User: Which surface of this glutaredoxin domain-containing protein does the 90-residue minibinder cover?

Target: MASAIPFVDYKIKQRKVLLFSKTFSPESSMVKSILSQYSLSDKDYEIVEIEKRQDCVQIENYFQFLCLDDSRAVPQLFIDGHYIGGAKQINLLQKSGELKRILKEAHALD

Starting binder: SSSEREEYIARQLVRVLAQIVEEAIEEGMSDEEFEKRMRRIARKILEHKVSLRVIIKKLKELAKEASPAEQRLINLIIRIFEKVDREASS

Predicted starting complex, target first:
């Protein structure tokens, strides 16, 4: 019942860069492609695929709450414990160069 | 701890509310549509057992550094959240 929220909050703290995703989501794939450009190490970067989890719906509901938007649940990116955004925001940050700055501040780049 | 988690969530929600303000300015959203959305958001925050007062406090701090256009909408959020908080506390 409350297991999805503690799980999400725990994972957010475990890695410098955390992506919640669904394997076959085109938006999730786009964000993975963007992040792959930075050569993030496996110890800093984790992808959590949620589609086969028993608590998938509860995780999606929590993200819709955190986004204040009922239309999208994945992808969701967290860096250094802070919510960064979904596909639209990540693309905007990439185009502006701001995503690189955020990753550097989190010490996720060489 | 429940207090640390509430503080964390409040910070995340304020970041999202700031983004909604910027989108509303860019799209020219009417005050009526904006208010309706903010009331729904306030109710959802209460449903998740997060204090509107904590969020209002953070919004007041955000407004100090905001542009005039942003301040107007942030102050509108504050007024709406204060009203919903009072209604829920009665």
């Amino acid at each position: 019942m409350a297991s999805a929220i503690p799980f999400v909050d725990y994972k957010i703290k475990q890695r410098k860069v955390l992506l919640f995703s669904k394997t076959f989501s085109p938006e999730s794939s786009m964000v993975k492609s963007i992040l792959s450009q930075y050569s993030l190490s496996d110890k800093d970067y984790e992808i959590v695929e949620i589609e086969k989890r028993q608590d998938c719906v509860q995780i999606e509901n929590y993200f819709q709450f955190l986004c204040l938007d009922d239309s999208r649940a994945v992808p969701q990116l967290f860096i250094d414990g802070h919510y960064i955004g979904g596909a639209k925001q990540i693309n905007l940050l990439q185009k502006s160069g701001e995503l690189k700055r955020i990753l550097k501040e989190a010490h996720a780049l060489d | 701890s429940s207090s640390e988690r509430e503080e964390y969530i409040a910070r995340q929600l304020v970041r999202v509310l700031a983004q909604i303000v910027e989108e509303a300015i860019e799209e020219g959203m009417s005050d009526e549509e904006f208010e309706k959305r903010m009331r729904r958001i306030a109710r959802k925050i209460l449903e998740h057992k997060v204090s509107l007062r904590v969020i209002i406090k953070k919004l007041k701090e955000l407004a100090k550094e905001a542009s005039p256009a942003e301040q107007r909408l942030i102050n509108l959020i504050i007024r709406i959240f204060e009203k919903v908080d009072r209604e829920a506390s009665s």

Advisor: Two binder helices cover a largely hydrophobic patch, running from the target's helical F65, L66 and C67 through loop residue L68 to Y83 on a strand. All structures and outcomes here are computed, with no measured affinity behind them.

User: Binder I20, on helix 1, rests against target L68. What does I20M do?

Advisor: It is predicted to be tolerated, with no real change. Methionine only grazes L68, which may be enough here. The starting design stays the running best.

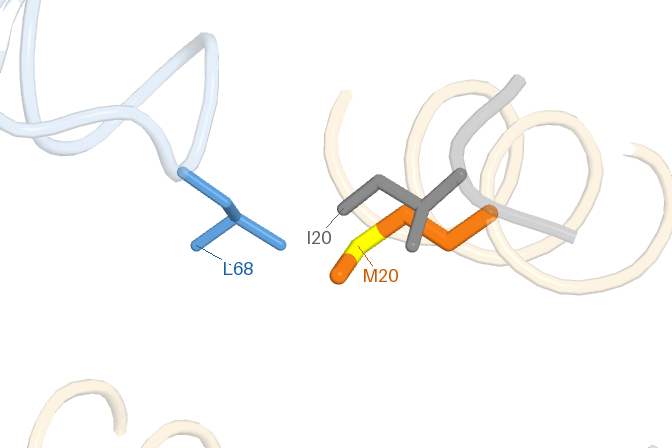
I20M beside target L68, with the old side chain gray, the new one orange and target residues blue. These views use one predicted model apiece and draw its polar contacts as dashes; the text follows the consensus of the predictions, so the two can differ.

User: Binder V16, also on helix 1, meets target C67, L68 and Y83. How about V16Y?

Advisor: That swap is predicted to be severely damaging and is dropped. The mutant has no reliable modelled placement, so crowding by the large ring is only an inference.

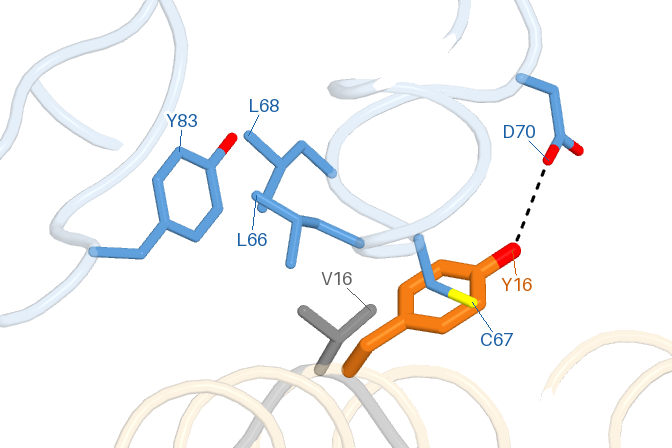
V16Y with target L66, C67, L68, D70 and Y83.

User: On helix 2, binder I41 touches target L68. And I41T?

Advisor: Threonine is predicted to be tolerated, without gain, so it is not kept. It still reaches L68, perhaps through its methyl group, and binder R37 gains a hydrogen bond to that residue's backbone.

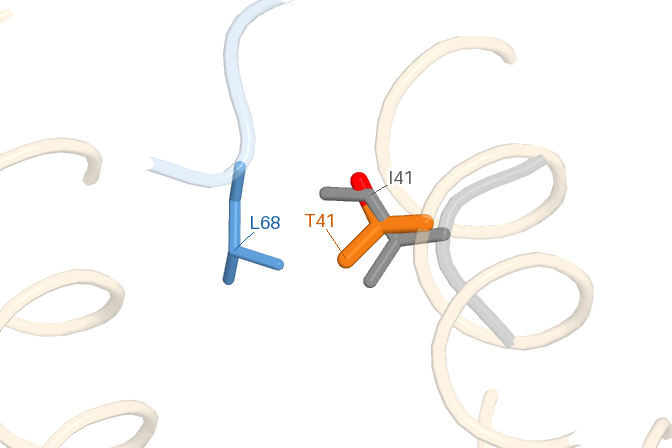
I41T beside target L68.

User: Binder I45, one turn along, skims target F65. What about I45V?

Advisor: The mutant is predicted to be tolerated, level with the running best. Valine settles against F65, apparently to little effect, and isoleucine stays.

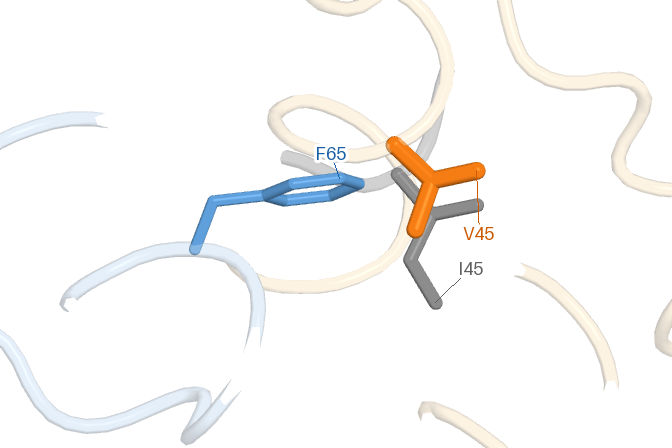
I45V beside target F65.

User: Binder R15, on helix 1, brushes target H82 and Y83. What happens with R15G?

Advisor: It is predicted to be tolerated, changing little, and is not adopted. Glycine makes no lasting contact, but there is probably little to lose in this design.

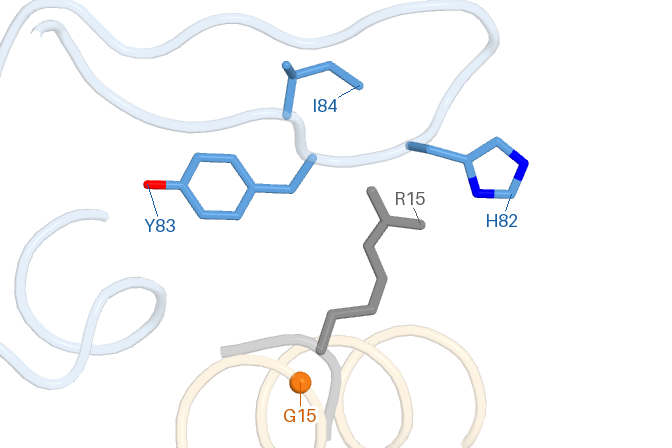
R15G with target H82, Y83 and I84.

User: Binder Y8, on helix 1, hydrogen-bonds to the backbone of target G81. How does Y8Q fare?

Advisor: This swap is predicted to be tolerated, a neutral result that leaves Y8 in place. Glutamine has no stable contact, suggesting the bond is dispensable.

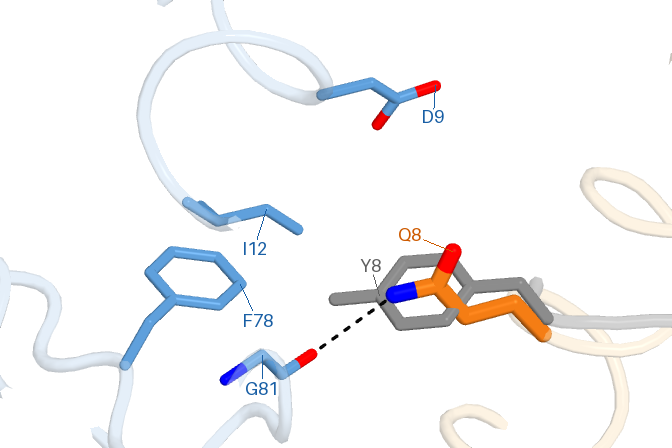
Y8Q with target D9, I12, F78 and G81.

User: Binder E35, on helix 2, has no regular target partner. What about E35R?

Advisor: Reversing the charge is predicted to be tolerated, with no benefit, so E35 stays. Arginine finds no partner either, which likely explains the indifference.

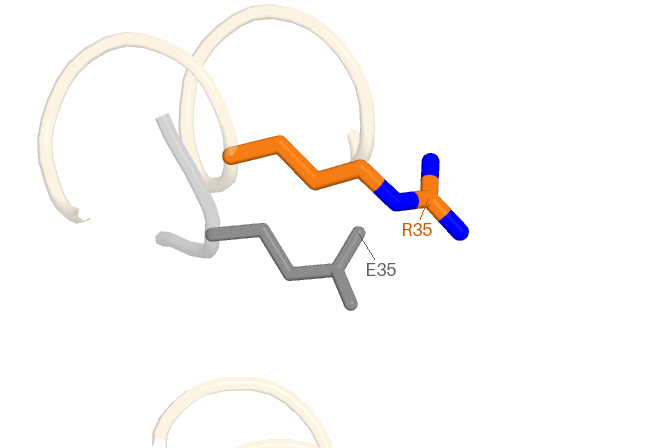
E35R, with no target residue near enough to draw.

User: Binder L13, on helix 1, lies against target F65, L66 and L68. What does L13Q do?

Advisor: It is predicted to be advantageous and becomes the running best. Glutamine still touches L68 and hydrogen-bonds to the backbone of F65. Binder Q12, I45 and V50 also gain contacts with target L66, L68 and F65, respectively. The amide plausibly satisfies a polar backbone group within this greasy patch, which leucine cannot do.

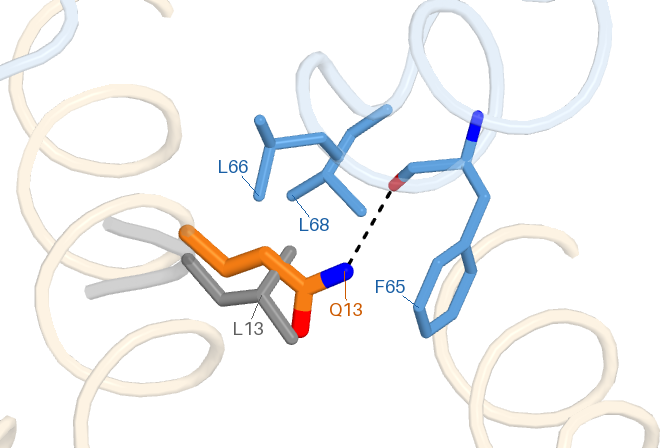
L13Q with target F65, L66 and L68.

User: With binder Q13 making that bond and touching target L68, what about Q13M?

Advisor: Methionine is predicted to be severely damaging, so Q13 stays. It contacts target F65 and L68, but the hydrogen bond disappears and binder Q12 loses target L66. Hydrophobic contact alone seems a poor substitute.

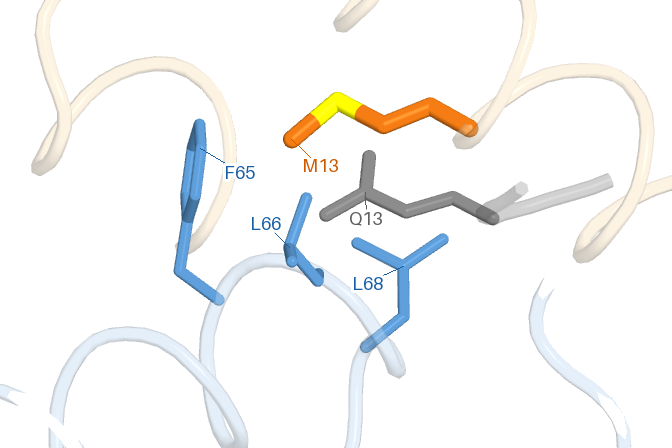
Q13M with target F65, L66 and L68.

User: Binder R11, on helix 1, makes no lasting target contact. And R11E?

Advisor: The swap is predicted to be advantageous, making L13Q+R11E the running best. Glutamate has no stable partner in this mutant either, so contacts do not explain the gain.

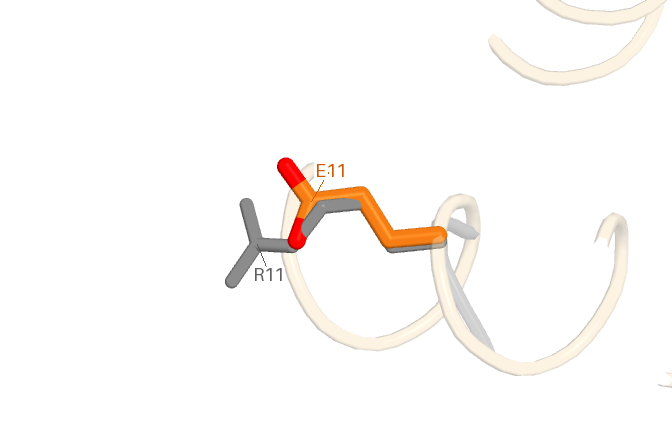
R11E, with no target residue near enough to draw.

User: Binder Q13 now touches target L66 and L68 while bonding to the F65 backbone. How does Q13M fare here?

Advisor: Again it is predicted to be severely damaging and is discarded. Methionine lies against F65 and L68 without the bond, and binder Q12 again loses L66, supporting the inference that the amide matters.

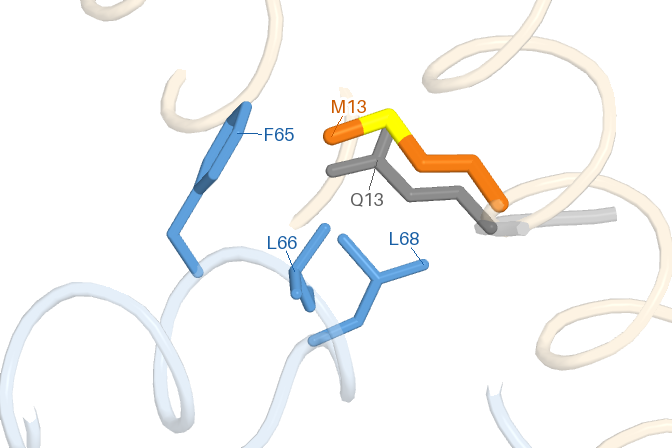
Q13M with target F65, L66 and L68.

User: Binder R15 now leans on target H82. What about R15M?

Advisor: This mutant is predicted to be damaging, so arginine stays. Methionine holds no target contact. Arginine may matter more now that it engages H82, which it only brushes in the design that tolerates glycine.

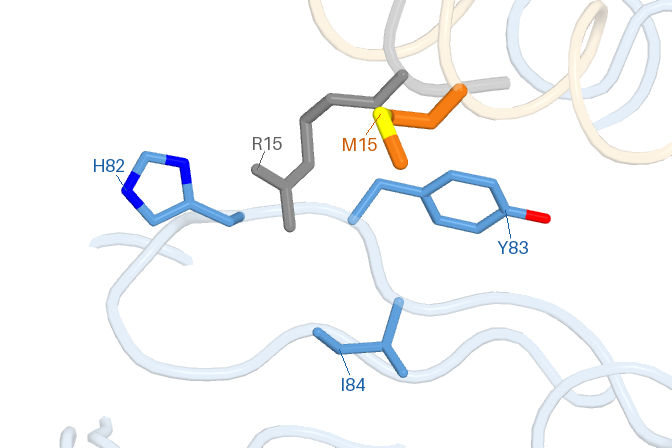
R15M with target H82, Y83 and I84.

User: Binder H48, on helix 2, sits against target F65. What does H48M do?

Advisor: It is predicted to be severely damaging, and H48 is retained. Methionine still meets F65, so the contacts leave the loss unexplained. Possibly a flat ring suits the phenylalanine better than a flexible chain.

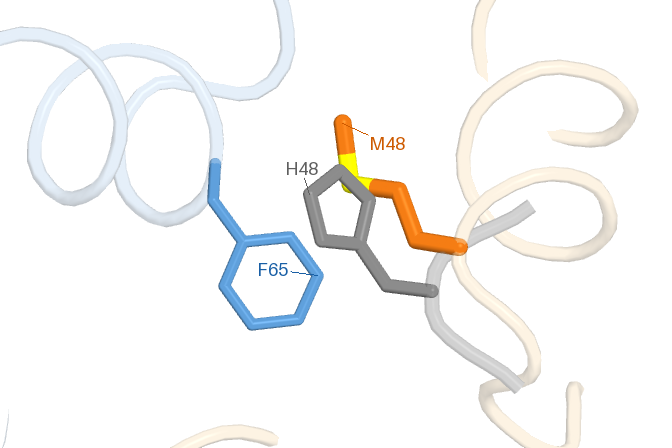
H48M beside target F65.

User: Back at binder R15, against target H82, how about R15Q?

Advisor: Glutamine is predicted to be damaging and is not kept. Like methionine, it loses H82, suggesting that arginine's reach or flat, charged tip helps in this design.

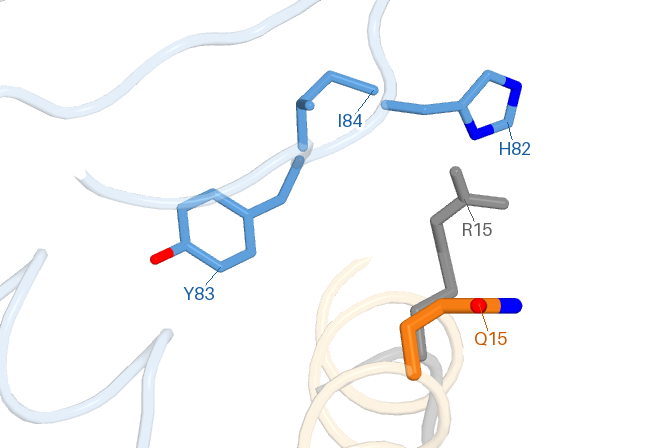
R15Q with target H82, Y83 and I84.

User: Binder V16 still touches target C67, L68 and Y83. What happens with V16A?

Advisor: It is predicted to be advantageous, and the running best becomes L13Q+R11E+V16A. Alanine keeps all three partners. Binder Q12 takes over from binder Y8 in bonding to the target G81 backbone, while Y8 touches and hydrogen-bonds to target D9. Binder K44 loses its salt bridge to target D70. A smaller side chain may let the helix seat better, which also fits the tyrosine result.

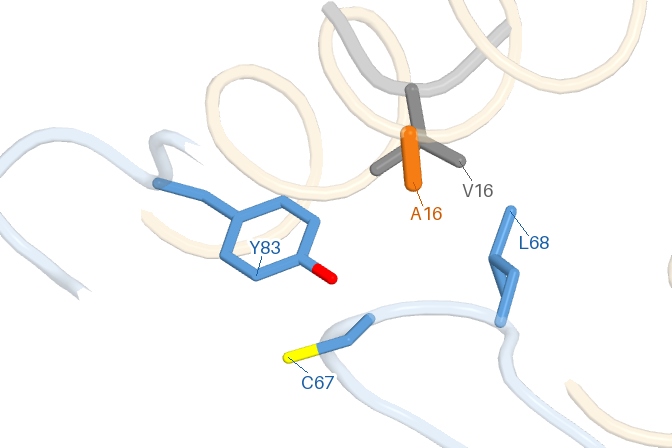
V16A with target C67, L68 and Y83.

User: Binder R40, on helix 2, forms a salt bridge with target D70. And R40N?

Advisor: Asparagine is predicted to be tolerated, with no net change, so R40 stays. The bridge goes, but binder K44 pairs with D70 again, perhaps compensating. Binder Y8 and E11 also pick up target I12 and H82, respectively.

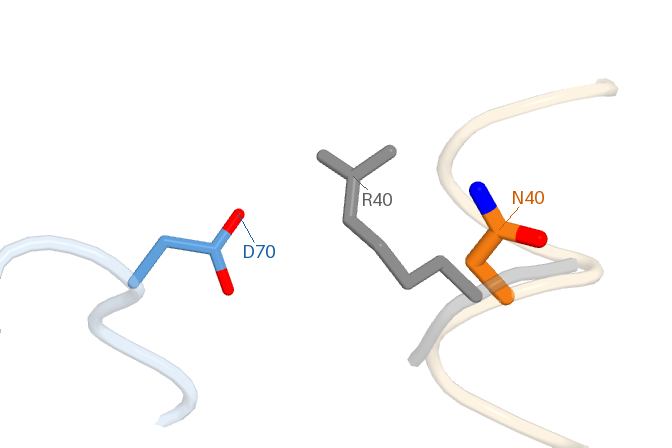
R40N beside target D70.

User: Binder I20 now only grazes target L68. What about I20S?

Advisor: That mutant is predicted to be damaging and is set aside. Serine makes no persistent contact. Given the earlier tolerance of methionine, a sizeable nonpolar side chain may help cover L68 or support the helix.

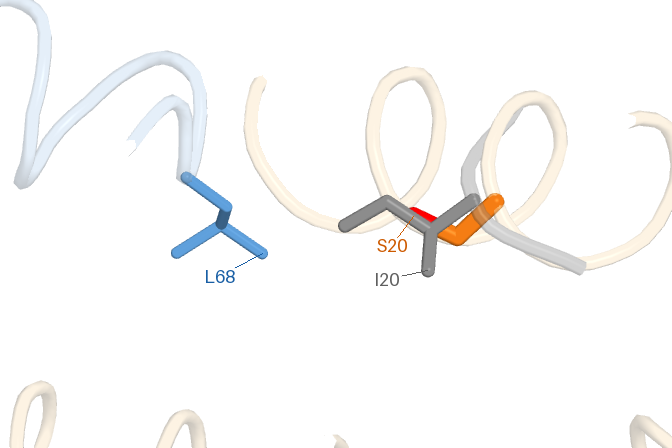
I20S beside target L68.

User: Binder Q19, on helix 1, hydrogen-bonds to the backbone of target I84 and touches target Q89. How does Q19I fare?

Advisor: The swap is predicted to be advantageous and joins the running best. Isoleucine gives up the bond, keeps Q89 and adds target Y83. Covering that aromatic ring probably outweighs the lost polar contact.

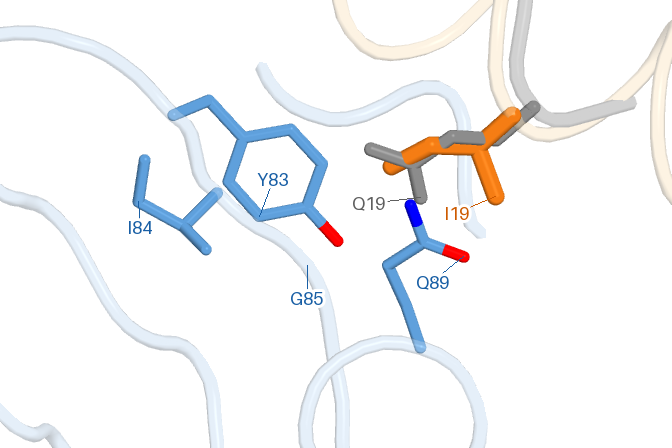
Q19I with target Y83, I84, G85 and Q89.

User: Which design is best overall?

Advisor: R11E+Q19I+V16A+L13Q, which has a confidently modelled interface and is predicted to be far better than the start.

Its sequence: SSSEREEYIAEQQVRALAIIVEEAIEEGMSDEEFEKRMRRIARKILEHKVSLRVIIKKLKELAKEASPAEQRLINLIIRIFEKVDREASS

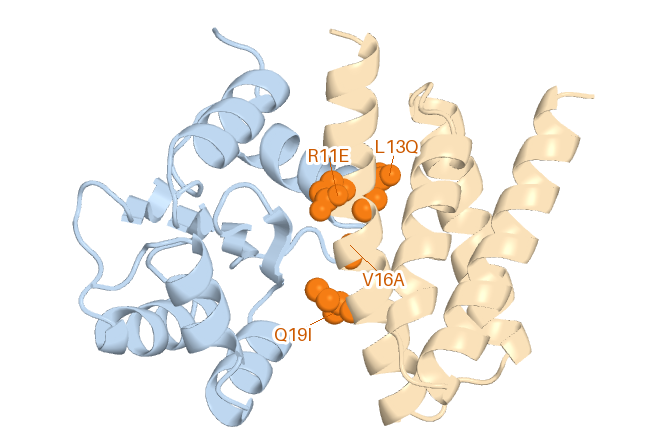
The final complex, with the target pale blue, the binder pale orange and the changed side chains as orange spheres.

User: What does this target want from a binder?

Advisor: The predictions favor a helix fitted closely across target F65, L68 and Y83. On the binder, that means glutamine at 13 to bond with the target backbone, a small alanine at 16, and a branched hydrophobic isoleucine at 19 against target Y83. They also favor histidine at 48 against target F65, arginine at 15 against target H82, and a nonpolar side chain at 20. Glutamate at 11 is preferred for unclear reasons, although it touches target H82 in the final model.

Binder positions 8, 35, 40, 41 and 45 each accept the one swap tried. The predictions argue against tyrosine's bulk at 16, methionine at 13 or 48, serine at 20, and methionine or glutamine at 15 once the arginine there engages the target.